A serine at the start of a helix is the landmark of this site, and it lies in the aspartate-serine motif where carrier domains typically bear their phosphopantetheine arm. The target is a bacterial carrier domain-containing protein, possibly one domain of a longer chain, and the binder is an antibody Fv. Every structure and every verdict on binding here is a computational prediction, with no measurement behind it.

Target sequence: MPDSEIEPLLDFIRRRLLKQNGVRVDADTPLFERRLIDSINILYLIGYVEKALGRRLTDDEIVMSNFRSARVIATTFLRG

Starting Fv, heavy and light chains: VH: QVQLQQSGPELVKPGASVKISCKASGYDFTDYWMSWVKQRPGEGPEWIGRIHTGTGDTSSTGKFKDKATLTADKSSNTAYIHLSSLTSEDSAVYFCARESLLGALSYWGQGTTLTVSS VL: DIQMTQSPASLSASVGEAVTITCRLSENVLTLLAWYQQKQGKSPQLLVYRADYLAEGVPSRFSGSGSGTQFSLKINSLQPEDFGTYYCQHLYKPPWTFGGGTKLEIK

The two are predicted to dock like this:
Amino acid sequence: MPDSEIEPLLDFIRRRLLKQNGVRVDADTPLFERRLIDSINILYLIGYVEKALGRRLTDDEIVMSNFRSARVIATTFLRG
Amino acid sequence: QVQLQQSGPELVKPGASVKISCKASGYDFTDYWMSWVKQRPGEGPEWIGRIHTGTGDTSSTGKFKDKATLTADKSSNTAYIHLSSLTSEDSAVYFCARESLLGALSYWGQGTTLTVSS
Amino acid sequence: DIQMTQSPASLSASVGEAVTITCRLSENVLTLLAWYQQKQGKSPQLLVYRADYLAEGVPSRFSGSGSGTQFSLKINSLQPEDFGTYYCQHLYKPPWTFGGGTKLEIK
Repeated sequence: MPDSEIEPLLDFIRRRLLKQNGVRVDADTPLFERRLIDSINILYLIGYVEKALGRRLTDDEIVMSNFRSARVIATTFLRG
Repeated sequence: QVQLQQSGPELVKPGASVKISCKASGYDFTDYWMSWVKQRPGEGPEWIGRIHTGTGDTSSTGKFKDKATLTADKSSNTAYIHLSSLTSEDSAVYFCARESLLGALSYWGQGTTLTVSS
Repeated sequence: DIQMTQSPASLSASVGEAVTITCRLSENVLTLLAWYQQKQGKSPQLLVYRADYLAEGVPSRFSGSGSGTQFSLKINSLQPEDFGTYYCQHLYKPPWTFGGGTKLEIK
């Protein structure tokens, strides 16, 4: 897995989405099972991916299995 | 293909309990929240609550917290709603629906009709 | 709870016409709004998510728009299979309530 795509995504998650929670997140941390991210933060996370891709995601792409961790997001969408 | 197959219609007496099942196939059952929705005849849908089928975590409205209990069985890929102390107000169609990541209900069961009649 | 007002409650239109259904909310829900179609005796089906994204398989004659507190669903060139009841649902914070519905009848 290329660290070049995962670290910027992790930084976005840590700094923008979770900054007030004090939660440590690595590439494999489950994002949704423990309610680490709410609906508003999920919307911003999808926006990050769409900006990086240069296109909108479909409903079938916006599913938990594609977003469950930073590593899964990066491998599914950002490196290809 | 994602499919949600619900148990058949129920006719029960007031005061009884019922358990409605929703068997999932075509996807990783433990990765998604499952919502439950109530719809009385002639009315719009009413969101009851949700369960994360992998963790067992639940969330429901205050209206349903003492009426409905949501559970899931990972080994059978089946979600359940248990409705207790039934009254005629509980007569409705009950749907299970799998959530997208943002909570939109992308896939629905066929519905289970519950009739509470004396 | 976020209050939702869906309008009109019912409408009649002819095949080939365009119709617009609106959903107004008491709070800003960003773009976290979905639209569903329900035919009599059937489960609802997702039409639109994130305010303006069409769900898979939904014909392009459907479109969603809006953000914040006001949203619209438009159906261009109405077809016979489009009659039924339409619901909006916000997904901003629990409870994820539905609008009261718009019954669309074809003249």

Numbering runs sequentially along each chain, without an antibody numbering scheme, and binder residues are marked heavy or light. The serine is target S39. The target's I40, I42, L43 and I46 follow it along the helix, and F32, I62, V63, M64 and F67 extend this hydrophobic surface. Charged residues lie around it, including E33, R35, E50, R56 and D59.

In the starting model, heavy L101 and L102 of CDR-H3 lie against the hydrophobic surface, CDR-L1 and CDR-L3 meet the start of the helix, and CDR-L2 pairs with target E50 and R56. Each mutant is made from the running best and compared with it.

## Heavy 33 in CDR-H1

Heavy W33→Y is predicted to be beneficial. The tryptophan only grazes target R35 and M64, whereas the tyrosine packs against M64. Methionine's flexible thioether is a good partner for an aromatic face, and the smaller ring probably settles against it more easily. This mutant becomes the running best.

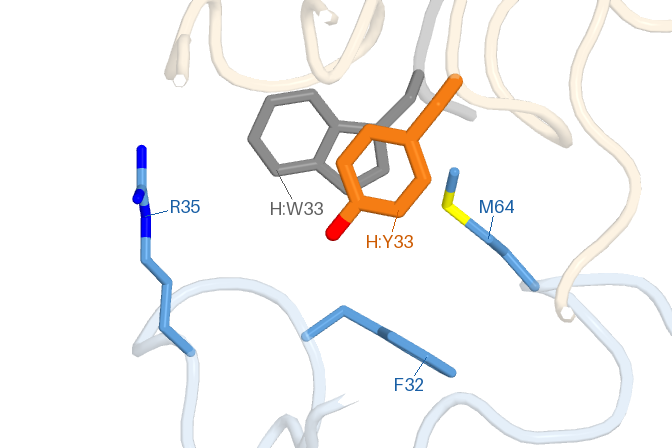
Heavy W33→Y near target F32, R35 and M64, with the old side chain in gray, the new one in orange and target residues in blue. In every panel, a dashed line is a polar contact in that particular model; the text follows the consensus of the predictions, so the two can differ.

## Heavy 31 in CDR-H1

Heavy D31→N gives a poorer predicted binder. The aspartate rests on target V63, makes a backbone-to-backbone hydrogen bond with M64, and hydrogen bonds to both the backbone and side chain of S65. The asparagine gives all this up for a hydrogen bond to target R68. The two side chains are nearly the same size, so the likely issue is that an amide replaces a charged oxygen with a donor, which suits this network less well. The aspartate stays.

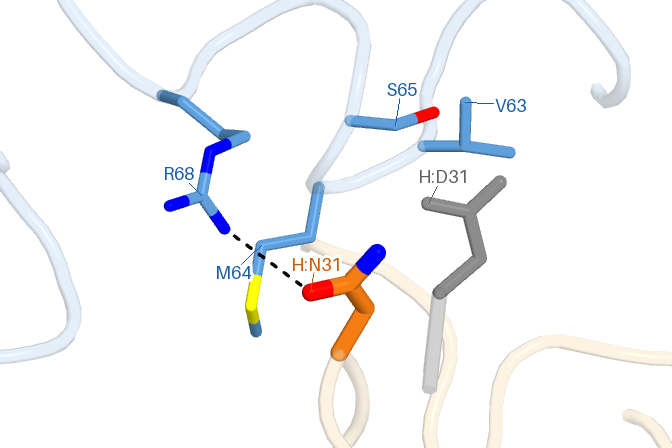
Heavy D31→N with target V63, M64, S65 and R68.

## Heavy 101 and light 50

Heavy L101→F together with light R50→W is strongly disfavored by the calculation. In the running best, heavy L101 nestles among target F32, I42, I62, V63, M64 and F67, while light R50 forms a salt bridge with target E50. The mutant cannot be placed on the target with confidence, so there are no new contacts to read. A ring might crowd the leucine's pocket, and tryptophan cannot replace the charge pair, but the blame cannot be divided. Both swaps are dropped.

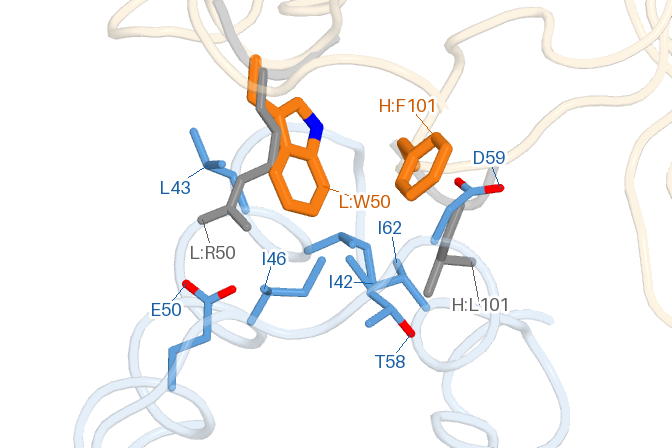
Heavy L101→F and light R50→W, laid onto the earlier design's pose, with target I42, L43, I46, E50, T58, D59 and I62.

## Light 49 in the framework

Light Y49→P is expected to reduce affinity. The tyrosine, just ahead of CDR-L2, only brushes target T58 and D59 in this model, and the proline actually packs against D59. Elsewhere, heavy D31 gains a salt bridge with target R68, but heavy H52 comes away from target M64 and light L32 from target S39. Proline restricts the backbone and lacks an amide hydrogen, so it may disturb the strand that supports the loop. The tyrosine is retained.

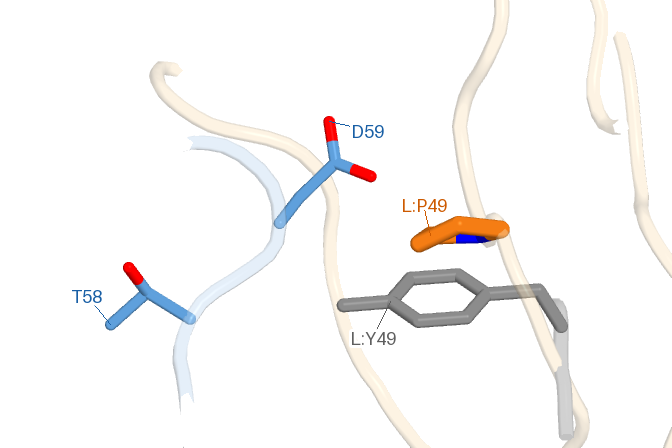
Light Y49→P beside target T58 and D59.

## Light 92 in CDR-L3

Light Y92→H is predicted to be neutral. Both residues hydrogen bond to target S39 through their own backbone and pack against target I40. The hydrogen bond needs no particular side chain, and the smaller ring apparently covers the isoleucine well enough. The running best keeps its tyrosine.

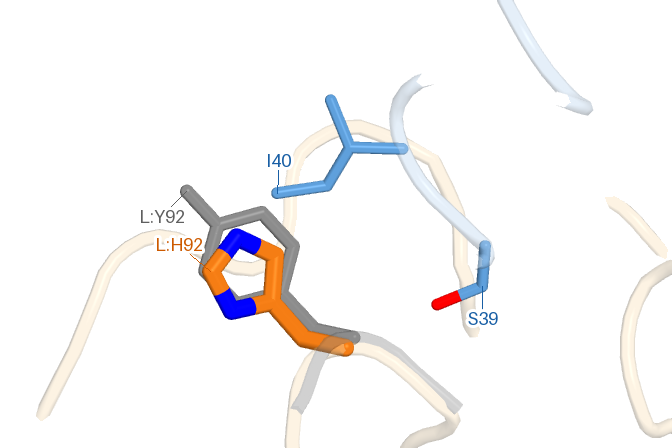
Light Y92→H with target S39 and I40.

## Light 32 and light 49

Combining light L32→E with light Y49→F gives a much poorer predicted binder. Light L32 had covered target S39, I40 and L43, while light Y49 had only a glancing contact with target T58 and D59. No reliable binding pose emerges for the mutant. A carboxylate against a largely hydrophobic helix face is the natural suspect, since it would shed water without finding a countercharge, but this pair does not isolate it. Neither swap is kept.

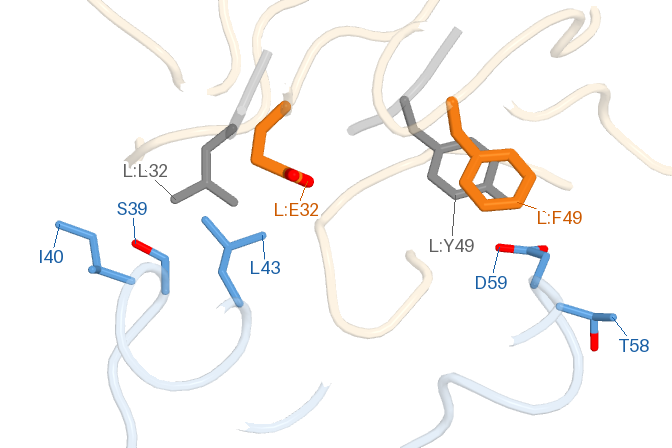
Light L32→E and light Y49→F with target S39, I40, L43, T58 and D59.

## Heavy 54 and light 91

Heavy G54→L with light L91→T is favored by the calculation. The glycine in CDR-H2 has no consistent contact, whereas the leucine packs against target E33, presumably along its aliphatic stem. Light 91 in CDR-L3 makes the same backbone hydrogen bond to target S39 with either side chain. Heavy D57 also gains a salt bridge with target R35. The visible gains cluster around CDR-H2, but neither swap is tested alone, so the credit belongs to the pair. Both enter the running best.

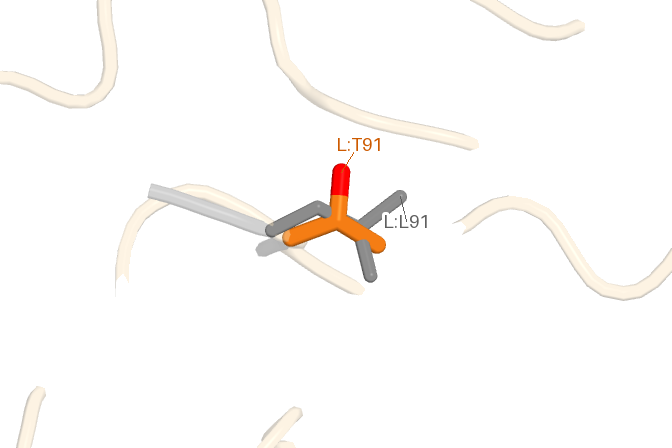
Light L91→T, with no target residue close enough to be drawn.

## Heavy 98 and light 49

Heavy R98→E plus light Y49→F is predicted to be deleterious. Heavy R98 of CDR-H3 forms a salt bridge with target D59, and the glutamate finds no steady partner. In the current model light Y49 both packs on D59 and hydrogen bonds to its backbone; phenylalanine, lacking the hydroxyl, keeps only the packing. Heavy L102 also shifts from target I42 to I62, and heavy D57 adds packing on target R35. Each swap removes a polar link to the same aspartate, which plausibly explains the loss, though their shares are unknown. Both are discarded.

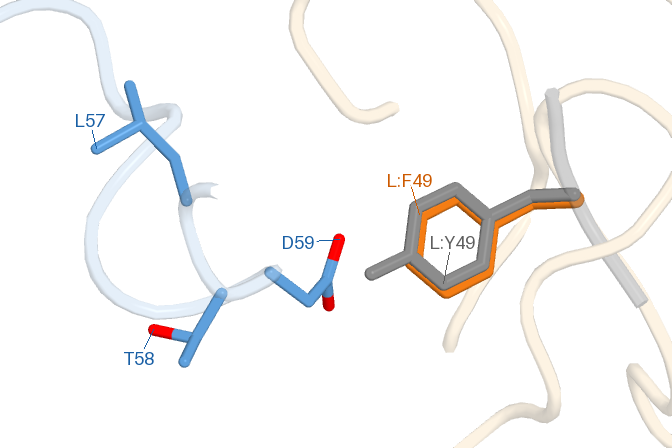
Light Y49→F with target L57, T58 and D59.

## Heavy 101 and light 31

Heavy L101→Y with light T31→Y is expected to reduce affinity sharply. The tyrosine at heavy 101 still touches target F32, I42 and M64 but loses I62, V63 and F67. Light T31 in CDR-L1 just reaches target L43, and its replacement makes no lasting contact.

The surroundings rearrange too. Heavy R98 loses its salt bridge with target D59, light L30 leaves target L43, and heavy L102 moves from target I42 to I62. New hydrogen bonds from heavy S100 to target D59 and between light R50 and target R56 evidently do not compensate. The running best is unchanged.

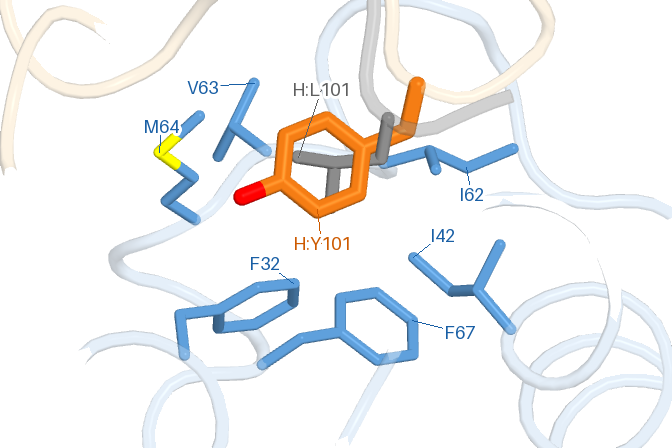
Heavy L101→Y among target F32, I42, I62, V63, M64 and F67.

## Heavy 101 alone

On its own, heavy L101→Y is disfavored by the calculation, though less severely than the pair. Again it keeps target F32, I42 and M64 and loses I62, V63 and F67. Heavy Y33 comes off target M64, and heavy L102 off target I42 and L43, despite some new contacts in CDR-H1 and CDR-H2. A long, flat ring with a hydroxyl seems unable to fill the pocket as the branched leucine does. The milder result also suggests that light T31→Y added a cost of its own in the pair. The leucine stays.

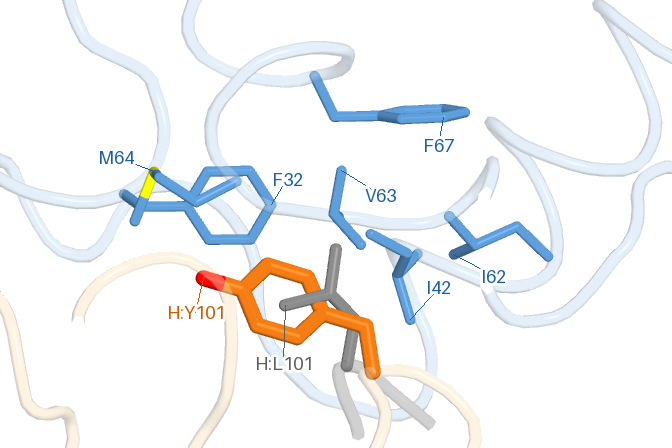
The single swap heavy L101→Y with target F32, I42, I62, V63, M64 and F67.

## Light 92 in a new background

Light Y92→H, now next to light T91, again leaves predicted binding about where it was. The backbone hydrogen bond to target S39 and the packing on I40 both persist, so the neighboring swap does not seem to have changed what this position needs. The histidine is not adopted.

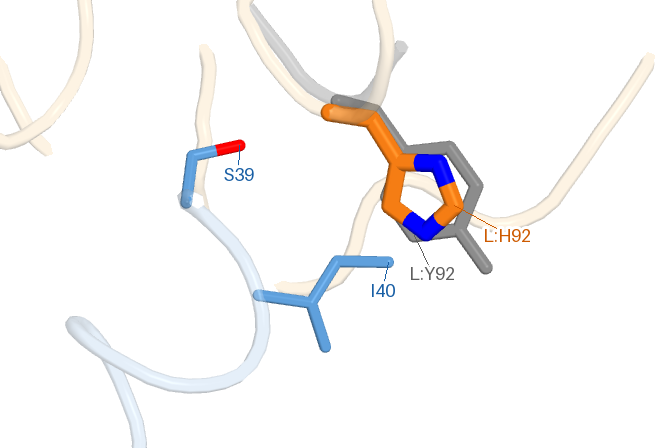
Light Y92→H in the updated background, beside target S39 and I40.

## An amide at light 92

The calculation is indifferent to light Y92→N. Asparagine still packs against target I40 but loses the backbone hydrogen bond to S39. Heavy T58 gains a backbone hydrogen bond with target R35 and light L30 picks up target I40, while heavy L101 loses target I42. These shifts may offset one another, and a ring is apparently not required here. Tyrosine remains in the running best.

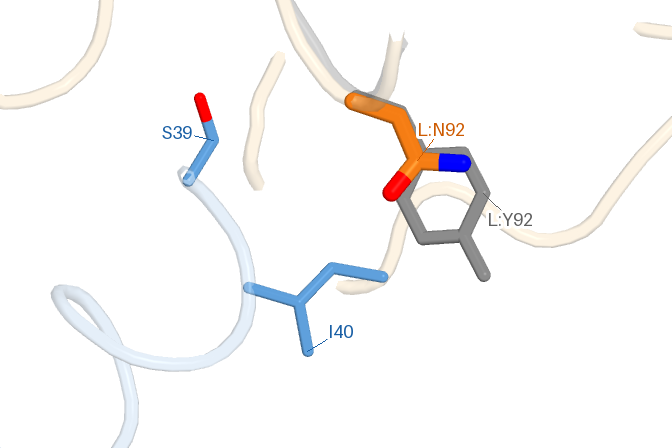
Light Y92→N with target S39 and I40.

## Light 30 in CDR-L1

Light L30→V is neither a better nor a poorer predicted binder. Leucine reaches target L43 and Y44, and the shorter valine only L43. Light Y92 loses its hydrogen bond to target S39, while heavy T58 gains one with target R35. The Y44 contact seems dispensable when a hydrophobic side chain still covers L43. The swap is not carried forward.

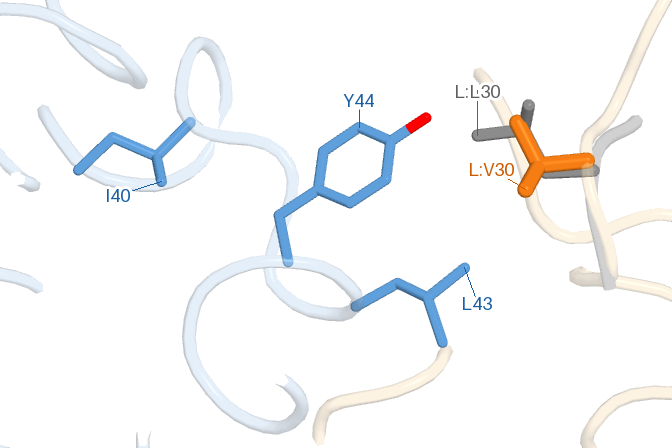
Light L30→V near target I40, L43 and Y44.

## Heavy 55 in CDR-H2

Heavy T55→I is expected to enhance affinity. Threonine hardly touches target E33, whereas isoleucine packs against both E33 and R35. It keeps the beta branch while trading the hydroxyl for more hydrocarbon, which probably suits the aliphatic stems of these charged residues. The gain comes even though heavy L54 loses target E33, heavy L101 loses target F67 and heavy L102 loses target I42. This mutant becomes the running best.

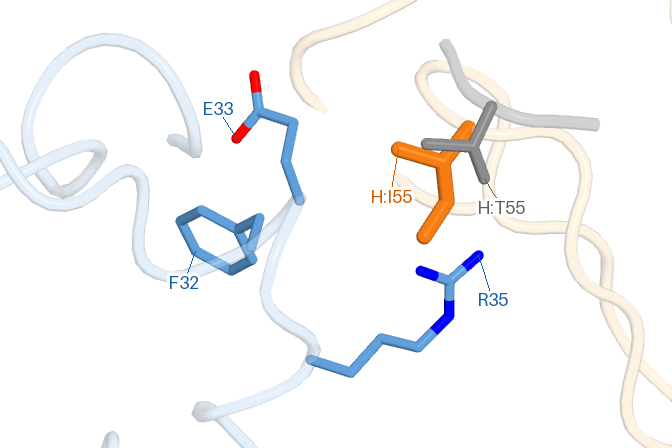
Heavy T55→I with target F32, E33 and R35.

## Heavy 100 in CDR-H3

Heavy S100→D makes no clear difference to predicted binding. The serine is only marginally in contact with target D59, and the aspartate has no steady contact. Light Y53 also loses its hydrogen bond to target E50. One might expect a penalty for placing an acid near D59, but the side chain may simply stay in solvent. The serine is kept.

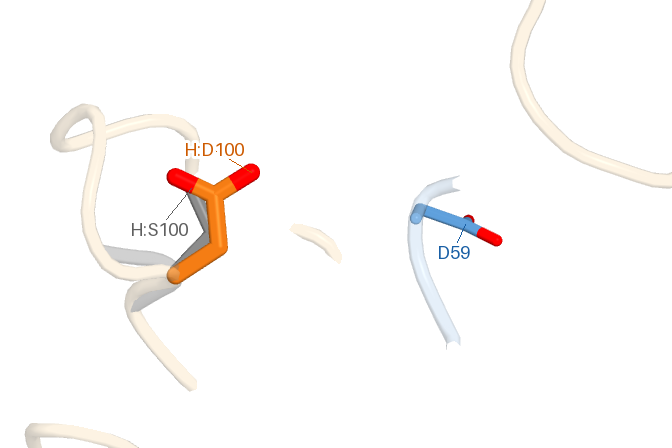
Heavy S100→D near target D59.

## Heavy 102 and light 96

Heavy L102→T with light W96→F is predicted to be neutral. The leucine packs against target L43 and I46, while the threonine merely skims I46. In CDR-L3, the faint contact of light W96 with target S39 disappears. Light L32 also loses target S39, and light R50 loses its packing on target L43. The contacts do not explain why so much lost packing costs so little. Neither swap is taken up.

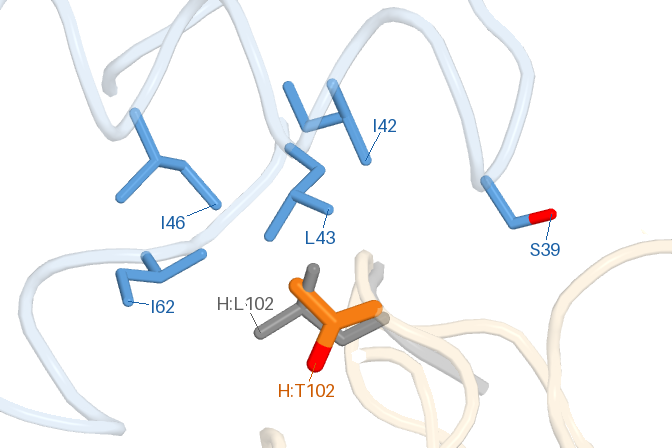
Heavy L102→T with target S39, I42, L43, I46 and I62.

## An amide at heavy 101

Heavy L101→N is predicted to be strongly deleterious. Asparagine touches target I42 and I62 and hydrogen bonds to the I62 backbone, but abandons F32, V63 and M64. Heavy R98 loses its salt bridge with target D59, and both heavy L102 and light L30 leave target L43. Heavy L102 picks up target I62, and new hydrogen bonds link heavy R50 to target S39 and heavy S100 to target D59, without rescuing the mutant. Asparagine is close to leucine in shape, so this pocket appears to need hydrophobicity as well as fit. The leucine is retained.

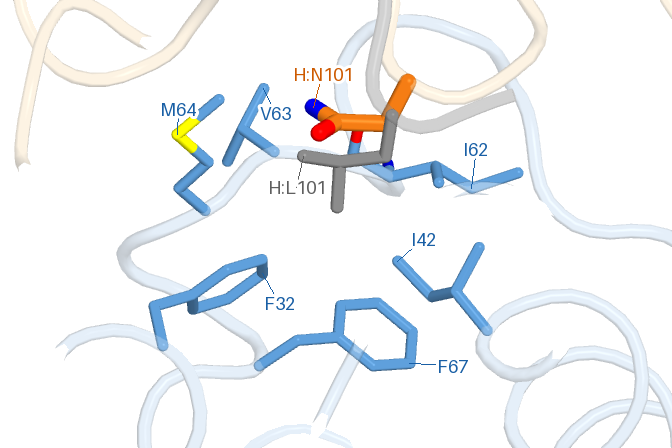
Heavy L101→N among target F32, I42, I62, V63, M64 and F67.

## What the target wants

The best design overall carries heavy W33→Y, G54→L and T55→I, along with light L91→T. It is a far better predicted binder than the start, and its interface is modelled with confidence.

Final Fv: VH: QVQLQQSGPELVKPGASVKISCKASGYDFTDYYMSWVKQRPGEGPEWIGRIHTLIGDTSSTGKFKDKATLTADKSSNTAYIHLSSLTSEDSAVYFCARESLLGALSYWGQGTTLTVSS VL: DIQMTQSPASLSASVGEAVTITCRLSENVLTLLAWYQQKQGKSPQLLVYRADYLAEGVPSRFSGSGSGTQFSLKINSLQPEDFGTYYCQHTYKPPWTFGGGTKLEIK

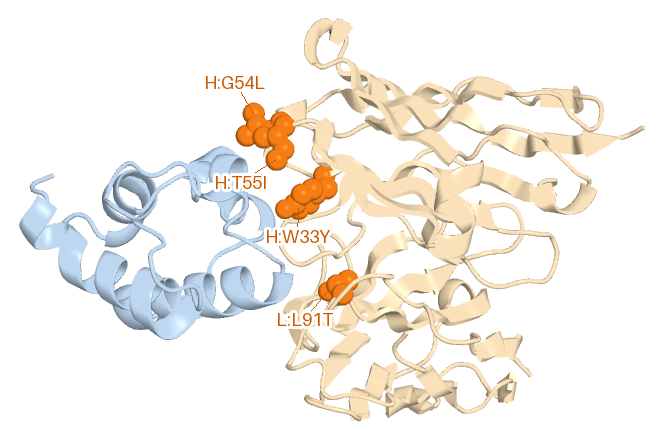
The whole final complex, with the target in pale blue, the binder in pale orange and the side chains that differ from the start as orange spheres.

The predictions favor a compact aliphatic anchor at heavy 101, where leucine sits among target F32, I42, I62, V63 and M64. Around it, they favor tyrosine at heavy 33 against target M64, aspartate at heavy 31 for the hydrogen bonds with target M64 and S65, and isoleucine at heavy 55 across target E33 and R35. Heavy L54 and light T91 are supported only as a pair, and heavy L54 has no steady contact in the final model.

On the helix, light L30, light L32 and heavy L102 share a hydrophobic cover over target L43, while the backbone of light 91 and 92 bonds to target S39. At the rim, the modelled charges are complementary: heavy D57 meets target R35, heavy R98 meets target D59, light R50 meets target E50, and light D52 meets target R56. Light Y53 adds hydrogen bonds to those last two target residues. There is predicted latitude at light 30, light 92 and heavy 100, and for the joint change at heavy 102 and light 96, though none of those swaps brings a gain.

The calculations argue against tyrosine or asparagine at heavy 101, asparagine at heavy 31 and proline at light 49. With less certainty, since these swaps come only in pairs, they also disfavor phenylalanine at heavy 101 or light 49, tyrosine at light 31, an acid at light 32, and giving up the arginines at heavy 98 and light 50.